The target is a Fur family transcriptional regulator (ferric uptake regulator) from Gammaproteobacteria.

Target sequence: MKQSGQNSVNAQSIIREAGLRATAARIRVLNVLLLAEHALTHNEIEKAVSINDGSIERVTLYRVLDWLVNQKLAHKITCVDRVWRFNAQPHSTPHHAHFTCIRCGQVFCLENLNPMITDTLPHGFRLTQVDVSLLGTCPRCSR

Starting minibinder sequence: SRRFYVVAELREDEGRPFYLIYAYEEGNEDDVEGAIVDAEGRTEEEVLRIMREAFERQVRRLQ

Computed backbone of the complex, before any changes:
Amino acid sequence: MKQSGQNSVNAQSIIREAGLRATAARIRVLNVLLLAEHALTHNEIEKAVSINDGSIERVTLYRVLDWLVNQKLAHKITCVDRVWRFNAQPHSTPHHAHFTCIRCGQVFCLENLNPMITDTLPHGFRLTQVDVSLLGTCPRCSR
Amino acid sequence: SRRFYVVAELREDEGRPFYLIYAYEEGNEDDVEGAIVDAEGRTEEEVLRIMREAFERQVRRLQ
């Protein structure tokens, strides 16, 4: 088995190992997100799915993305251009940090930036998720 | 007896509001008929008509 094959992520396996039903549309969309190097818009996802697997109906795409986010397999990101973007989340975490470049519009997932706030919560509050949105200039656009 | 659900969700993307409309059979949520329509300038009556049309298409597909 080659090491390059070990870096491939299988959307079908991820969904089934979570105990969920792996419809063709779910597999196709999650695969696109897993292979992406940055967060994608609805239009970018629709285009990417269509290249290899035929078109996807837009209502279905919205519903699949909602489903992926609800199952915590994807994360929905609000951006300064008011266009929603999605990033794969193959491993569940209690927090998400995203950096939006105001120059190029690319959105980066900063998995190592973890502003945990659990120690400051009042008694009786239970934390389920923390979302951090950062705005600035990415390394490329800074130089 | 079969139950169907018809949903109209008001969403916003690119600063523009729209309705995401879809119909599905109970227990078969992944198989929908629907439409995406701009929300500006649409009456409640028009939205309900589009919802009914989505429902009717879904029922016909399952017969």
């Amino acid at each position: 088995m080659k090491q390059s094959g070990q870096n491939s992520v299988n959307a079908q396996s991820i969904i089934r190992e979570a105990g969920l039903r792996a419809t063709a549309a779910r597999i196709r969309v999650l695969n696109v997100l897993l292979l992406a190097e940055h967060a994608l818009t609805h239009n970018e996802i629709e285009k990417a799915v269509s290249i290899n697997d035929g078109s996807i109906e837009r209502v279905t795409l919205y519903r699949v993305l909602d489903w992926l986010v609800n199952q915590k397999l994807a994360h929905k990101i609000t951006c300064v251009d008011r266009v929603w973007r999605f990033n794969a989340q193959p491993h569940s975490t209690p927090h998400h940090a995203h950096f939006t470049c105001i120059r190029c519009g690319q959105v980066f997932c900063l998995e190592n930036l973890n502003p945990m706030i659990t120690d400051t919560l009042p008694h009786g509050f239970r934390l389920t998720q923390v979302d951090v949105s950062l705005l600035g200039t990415c390394p490329r656009c800074s130089r | 007896s079969r139950r169907f659900y018809v949903v109209a969700e008001l969403r916003e993307d690119e600063g523009r509001p729209f309705y995401l409309i879809y119909a599905y059979e109970e227990g078969n949520e992944d198989d929908v008929e629907g439409a995406i329509v701009d929300a500006e300038g649409r009456t409640e009556e028009e939205v309900l008509r589009i919802m009914r049309e989505a429902f009717e298409r879904q029922v016909r597909r399952l017969q």

All structures and binding outcomes described here were computed, not measured.

Computationally, the mutant carrying G34V and I36W bound far less favorably than the starting design, which served as the reference. On the binder's third strand, I36 had rested against target R58, V59 and Y62, while G34 grazed V59. The mutant could not be placed on the target with confidence. Both mutations added bulk near V59, so crowding was a plausible cause, though either could have been responsible.

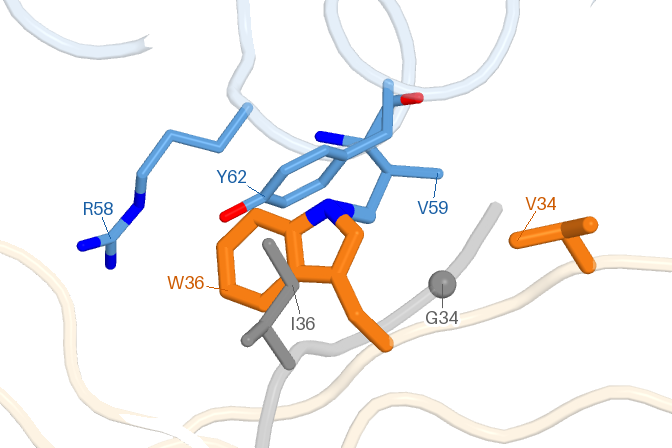
Binder mutations I36W and G34V beside target R58, V59 and Y62, with old side chains in gray, new ones in orange and target residues in blue. The close-ups each come from a single predicted structure, whose polar contacts are dashed; some don't hold up in repeat predictions, and the text doesn't count them.

R11K with E29H yielded a binder predicted to grip the target less firmly than the reference. On the first strand, lysine kept the salt bridge that R11 had made with target D66 and no longer lay close to the like-charged target K76. In the loop, H29 retained the backbone hydrogen bond to target R63. Binder Y22, however, lost its own hydrogen bond to R63, which may have contributed to the decline.

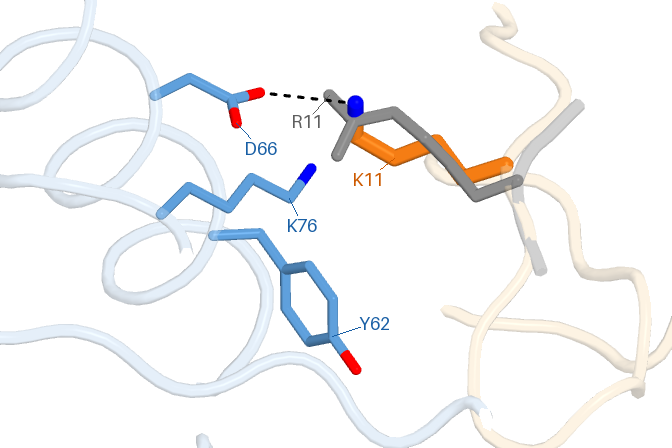
Binder mutation R11K with target Y62, D66 and K76.

The predicted consequence of R11Y, L20Y and D30E was greatly weakened binding, with no reliable bound arrangement. Tyrosine could not reproduce the salt bridge from R11 to target D66, and on the second strand it was a bulky replacement for L20, which had lain against target V59 and Y62. D30E kept its charge but lengthened a loop side chain that had paired with target R21 and R26. The separate effects remained unknown.

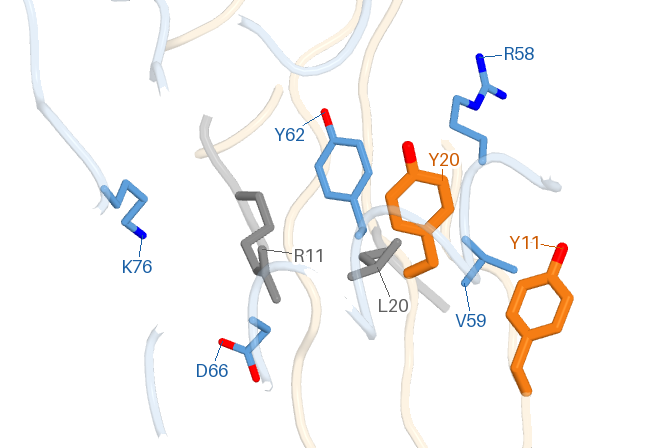
Binder mutations L20Y and R11Y with target R58, V59, Y62, D66 and K76.

In the model, the mutant carrying E9K, D13I and G15E bound much less favorably than the reference, and its position was uncertain. E9K looked helpful on paper, since E9 sat near the likewise negative target D66. But isoleucine lacked the carboxylate of D13, a first-strand residue that had hydrogen-bonded to target H42 and the backbone of W84. Replacing G15, at the fringe of target R82, may also have restricted the adjoining binder loop.

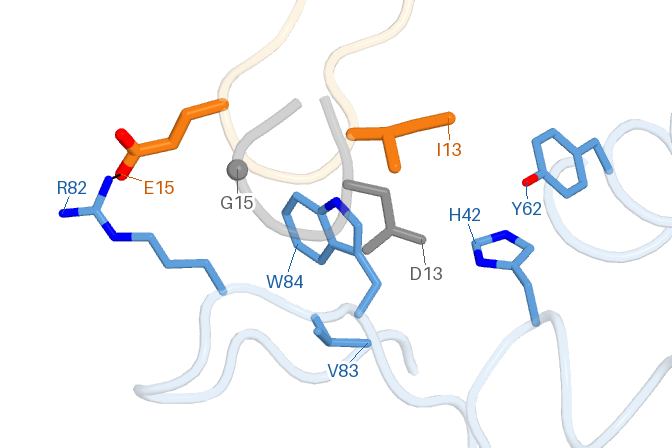
Binder mutations D13I and G15E with target H42, Y62, R82, V83 and W84.

E12W with L20V gave a mutant expected to hold the target far less firmly than the reference. E12 had formed a salt bridge with target R82 and used its backbone to hydrogen-bond to target W84. Tryptophan removed that charge, while the shorter valine may have filled the space against target V59 and Y62 less well than leucine. No dependable complex emerged to test either explanation.

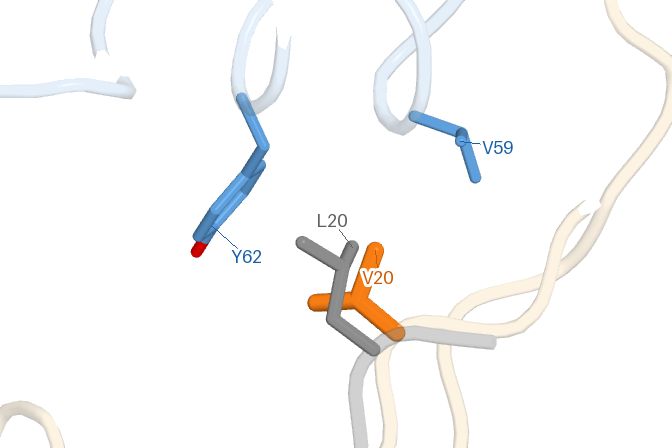
Binder mutation L20V with target V59 and Y62.

The computed result of D13V, F18W and L20M was a large loss of binding, without a well-defined complex. Valine, like isoleucine earlier, could not supply the side-chain hydrogen bonds of D13. F18 and L20, neighbors on the second strand, had both leaned on target Y62. Their replacements were still hydrophobic, but a larger ring and an unbranched chain may have fitted that surface poorly.

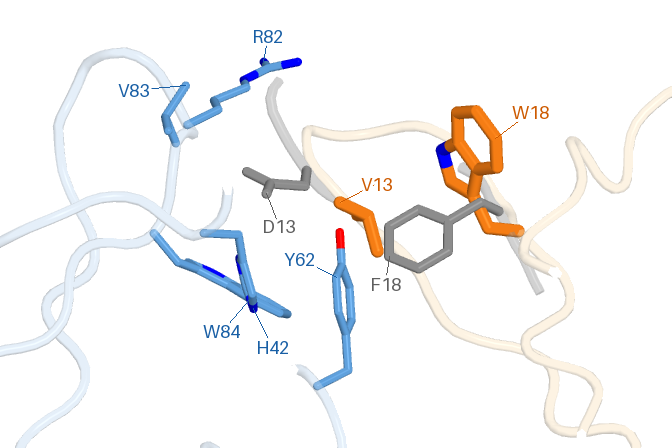
Binder mutations D13V and F18W with target H42, Y62, R82, V83 and W84.

Computationally, the mutant carrying Y22W and V32E bound far less favorably than the reference and had no trustworthy placement. Y22, on the second strand, had touched target V59 and R63 and hydrogen-bonded to the latter, which loop residue V32 also touched. Glutamate near an arginine might seem attractive, but V32 probably provided nonpolar cover that a charged group could not. Tryptophan also changed the ring's shape and removed its hydroxyl.

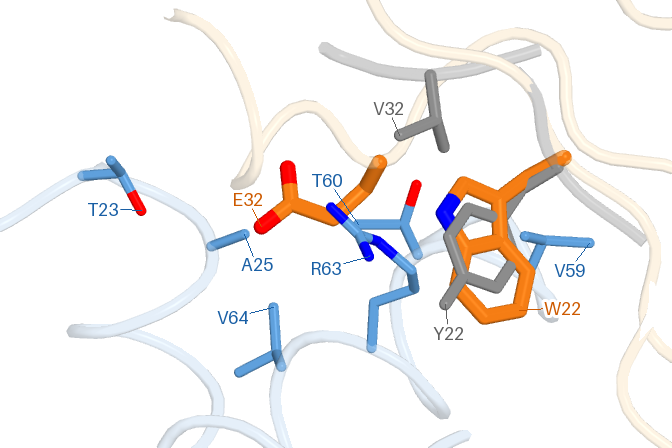
Binder mutations V32E and Y22W, with the mutant overlaid on the earlier design's pose, beside target T23, A25, V59, T60, R63 and V64.

R11F, I21L and A35G yielded a binder whose predicted grip was much weaker than that of the reference, with its location unresolved. Phenylalanine offered target D66 neither a charge nor a hydrogen bond. Binder I21 and A35, on the second and third strands, had only brushed target V59, so those mutations may have acted through the fold. Leucine and especially glycine favor strands less than the residues they replaced.

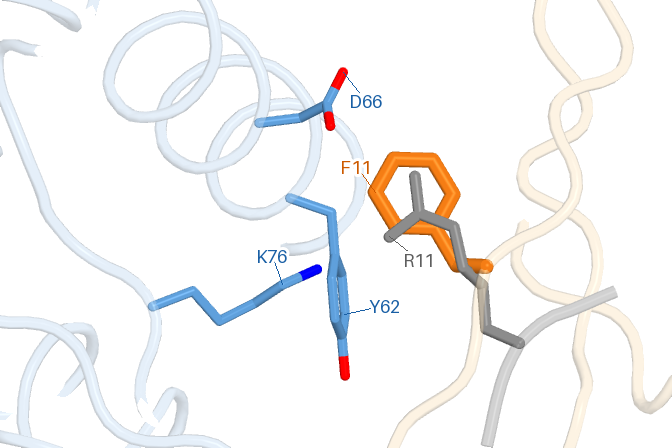
Binder mutation R11F with target Y62, D66 and K76.

The modelled consequence of R11A and E29P was sharply weakened binding. Alanine gave up the salt bridge to target D66 and only skimmed target W84, while proline preserved the loop's backbone hydrogen bond to target R63. Binder E9 was no longer close to D66, but the hydrogen bonds from binder E12 to target W84 and from binder D13 to target H42 also disappeared. This suggested a loosening along the first strand.

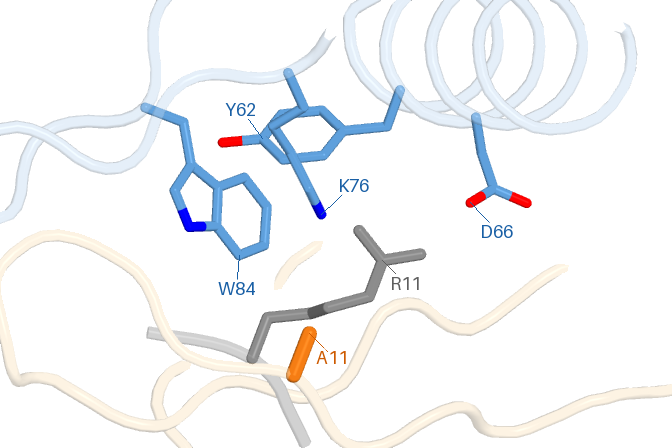
Binder mutation R11A with target Y62, D66, K76 and W84.

By prediction, the mutant carrying R11Y and E12Q bound much less favorably than the reference, and no convincing complex formed. These adjacent mutations removed the charges that had paired with target D66 and R82, respectively. Every mutant with an aromatic residue at binder position 11 had fared badly, hinting that a rigid ring suited this charged spot poorly, although each had carried other mutations.

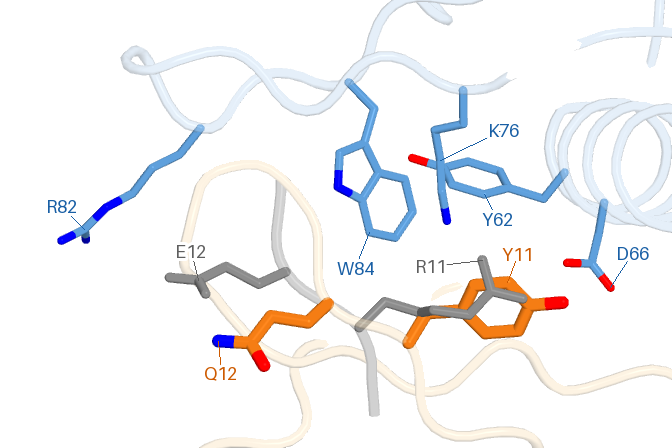
Binder mutations R11Y and E12Q with target Y62, D66, K76, R82 and W84.

E14M with D30Y yielded a binder predicted to grip about as firmly as the reference, and neither mutation was kept. Methionine maintained the loop's backbone hydrogen bond with target R82 and its contact with V83. Y30 traded the aspartate's salt bridges to target R21 and R26, and its contact with T23, for packing against target R63, D66 and W67. That packing may have offset the losses, which included the hydrogen bond from binder D13 to target H42. Binder R11 also came near the like-charged R63.

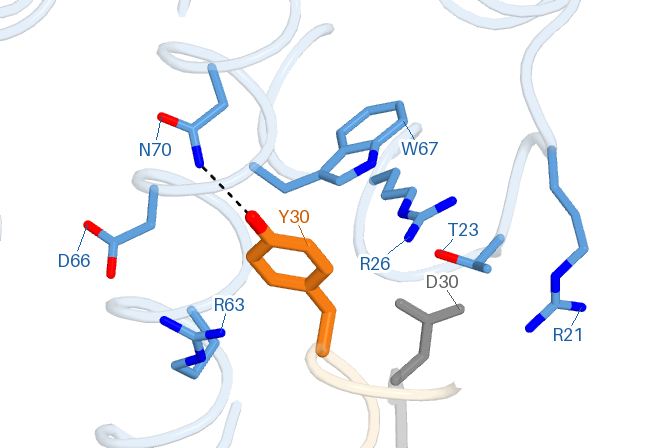
Binder mutation D30Y with target R21, T23, R26, R63, D66, W67 and N70.

The predicted consequence of N28E, L48R and L62V was strengthened binding, and this mutant became the reference. Loop residue N28 had made no lasting contact, whereas glutamate formed a salt bridge with target R21. Binder D30 gave up its own bridge to R21 and switched from packing against target T23 to hydrogen-bonding with it, while binder V32 gained contact with target V59. Binder positions 48 and 62, in the helix, stayed clear of the target. The new charge pair was an appealing explanation, but it had not been tested separately.

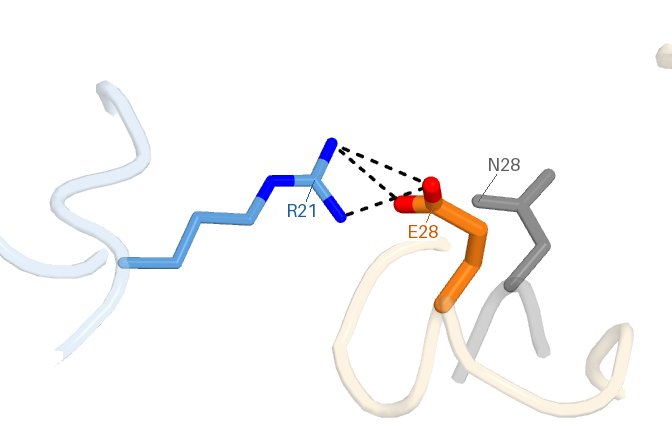
Binder mutation N28E with target R21.

Computationally, the mutant carrying R48L and V62L bound less favorably than the new reference. It restored both helix leucines while keeping E28, and neither helix position made steady contact with the target. Binder E12 lost its salt bridge to target R82, although binder Y22 gained packing against target V59 and the backbone of binder G27 hydrogen-bonded to target R21. One or both helix residues therefore seemed to matter indirectly, and R48 and V62 were retained.

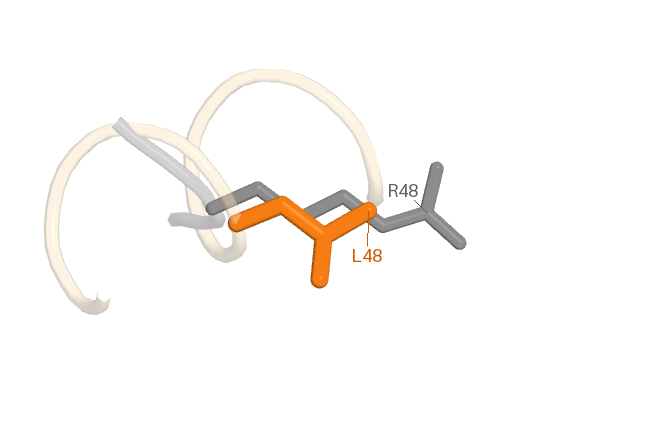
Binder mutation R48L, with no target residue near enough to be drawn.

R42T with Q58F produced a binder expected to grip more firmly than the reference, which it replaced. Neither binder position, 42 in a loop or 58 in the helix, touched the target steadily before or after. Elsewhere, binder E29 settled against target W67 and binder D30 against target R63, while D30 lost its hydrogen bond to target T23 and binder R11 came near R63. A subtle change in the fold may have reseated the loop, but direct contacts did not explain the gain.

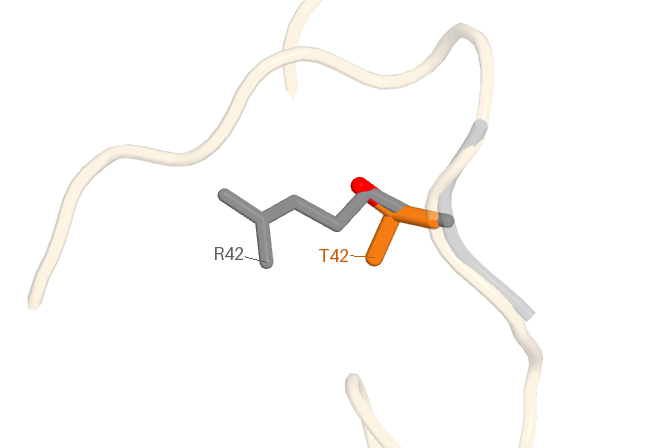
Binder mutation R42T, with no target residue within drawing range.

The computed effect of E28L and G34R was severely weakened binding, with no credible placement on the target. Leucine could not maintain the salt bridge from E28 to target R21. Arginine put a long, positive side chain where G34 had just reached target V59, on a surface already rich in arginines. Together with the earlier G34V mutant, this suggested little room at binder position 34, though neither mutant isolated it.

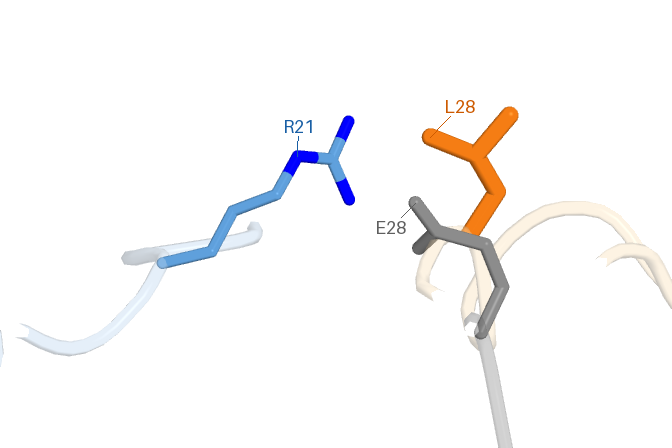
Binder mutation E28L with target R21.

In the model, the mutant carrying R11Q and E29Y bound comparably to the reference and was not adopted. Glutamine lost the salt bridge to target D66 but escaped the like charges of target R63 and K76, only grazing target Y62. Y29 kept the backbone hydrogen bond to R63, lay against target R63, D66 and W67, and hydrogen-bonded to D66 and target N70. Binder E9 was no longer near D66, and binder D30 lost contact with W67. The R11 salt bridge was thus dispensable here, perhaps because the tyrosine compensated.

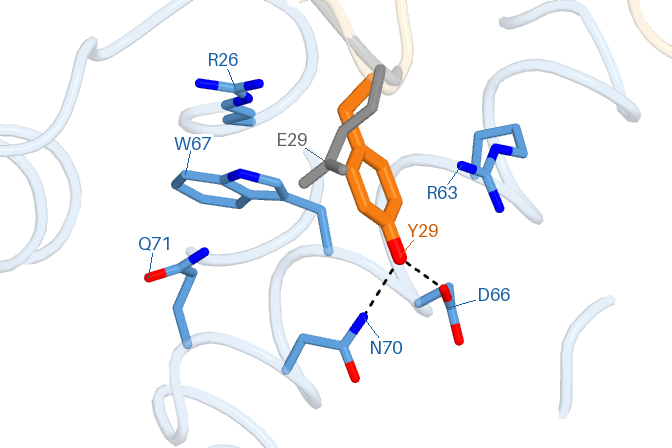
Binder mutation E29Y with target R26, R63, D66, W67, N70 and Q71.

L20K with D30R yielded a binder predicted to hold the target far less firmly than the reference, with no secure bound position. Lysine brought a charge to the nonpolar contact that L20 had made with target V59 and Y62. D30 had paired with target R26 and nestled against R63, V64 and W67, so arginine there risked turning attraction into repulsion. Either change could have disrupted the interface.

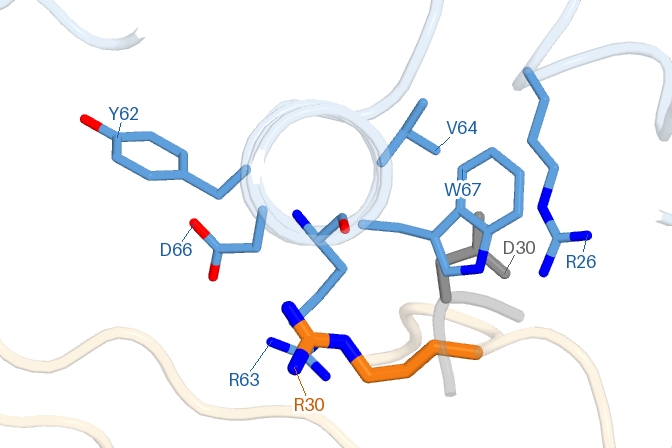
Binder mutation D30R, with the mutant overlaid on the earlier design's pose, beside target R26, Y62, R63, V64, D66 and W67.

The best design overall carried N28E, R42T, L48R, Q58F and L62V. Its predicted binding was far better than that of the starting design, and its interface was modelled with confidence.

Final sequence: SRRFYVVAELREDEGRPFYLIYAYEEGEEDDVEGAIVDAEGTTEEEVRRIMREAFERFVRRVQ

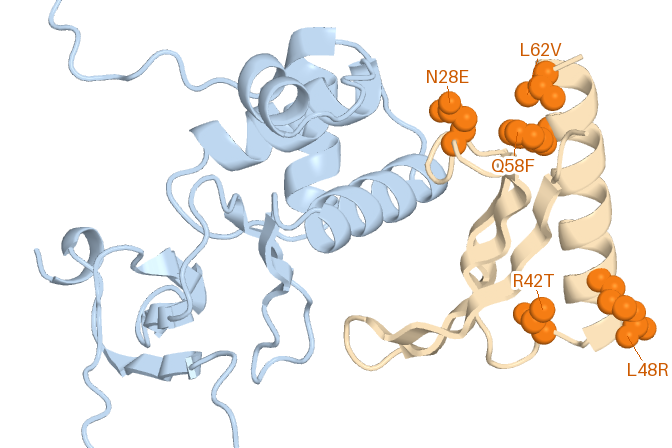
The whole final complex, with the target in pale blue, the binder in pale orange and side chains that differ from the start as orange spheres.

The predictions favored a binder that covered the target helix around V59, Y62 and R63 with closely fitting hydrophobic and aromatic residues: F18, L20, Y22, V32 and I36, with glycine at 34. Mutants that resized or charged these positions all fared badly, although each carried more than one mutation.

On one side, the favored designs met target R82, V83 and W84 with backbone hydrogen bonds from binder positions 12 and 14, and used D13 to reach target H42 and W84. Position 14 tolerated methionine, whereas mutants with a hydrophobic residue at 12 or 13 were disfavored. Near target D66, binder position 11 did best with arginine, or with glutamine accompanied by Y29. Mutants with alanine or an aromatic ring there did much worse.

On the other side, the predictions favored acidic E28 and D30 facing target R21 and R26, with the backbone of binder residue 29 hydrogen-bonded to target R63. Mutants with tyrosine at 29 or 30, lying against target W67, held level, while those with a positive charge at 30 or 34 were strongly disfavored. Overall, the predictions favored preserving the central packing, complementing the arginines at its edge, and exploring binder positions away from the interface, which changed in both improving mutants.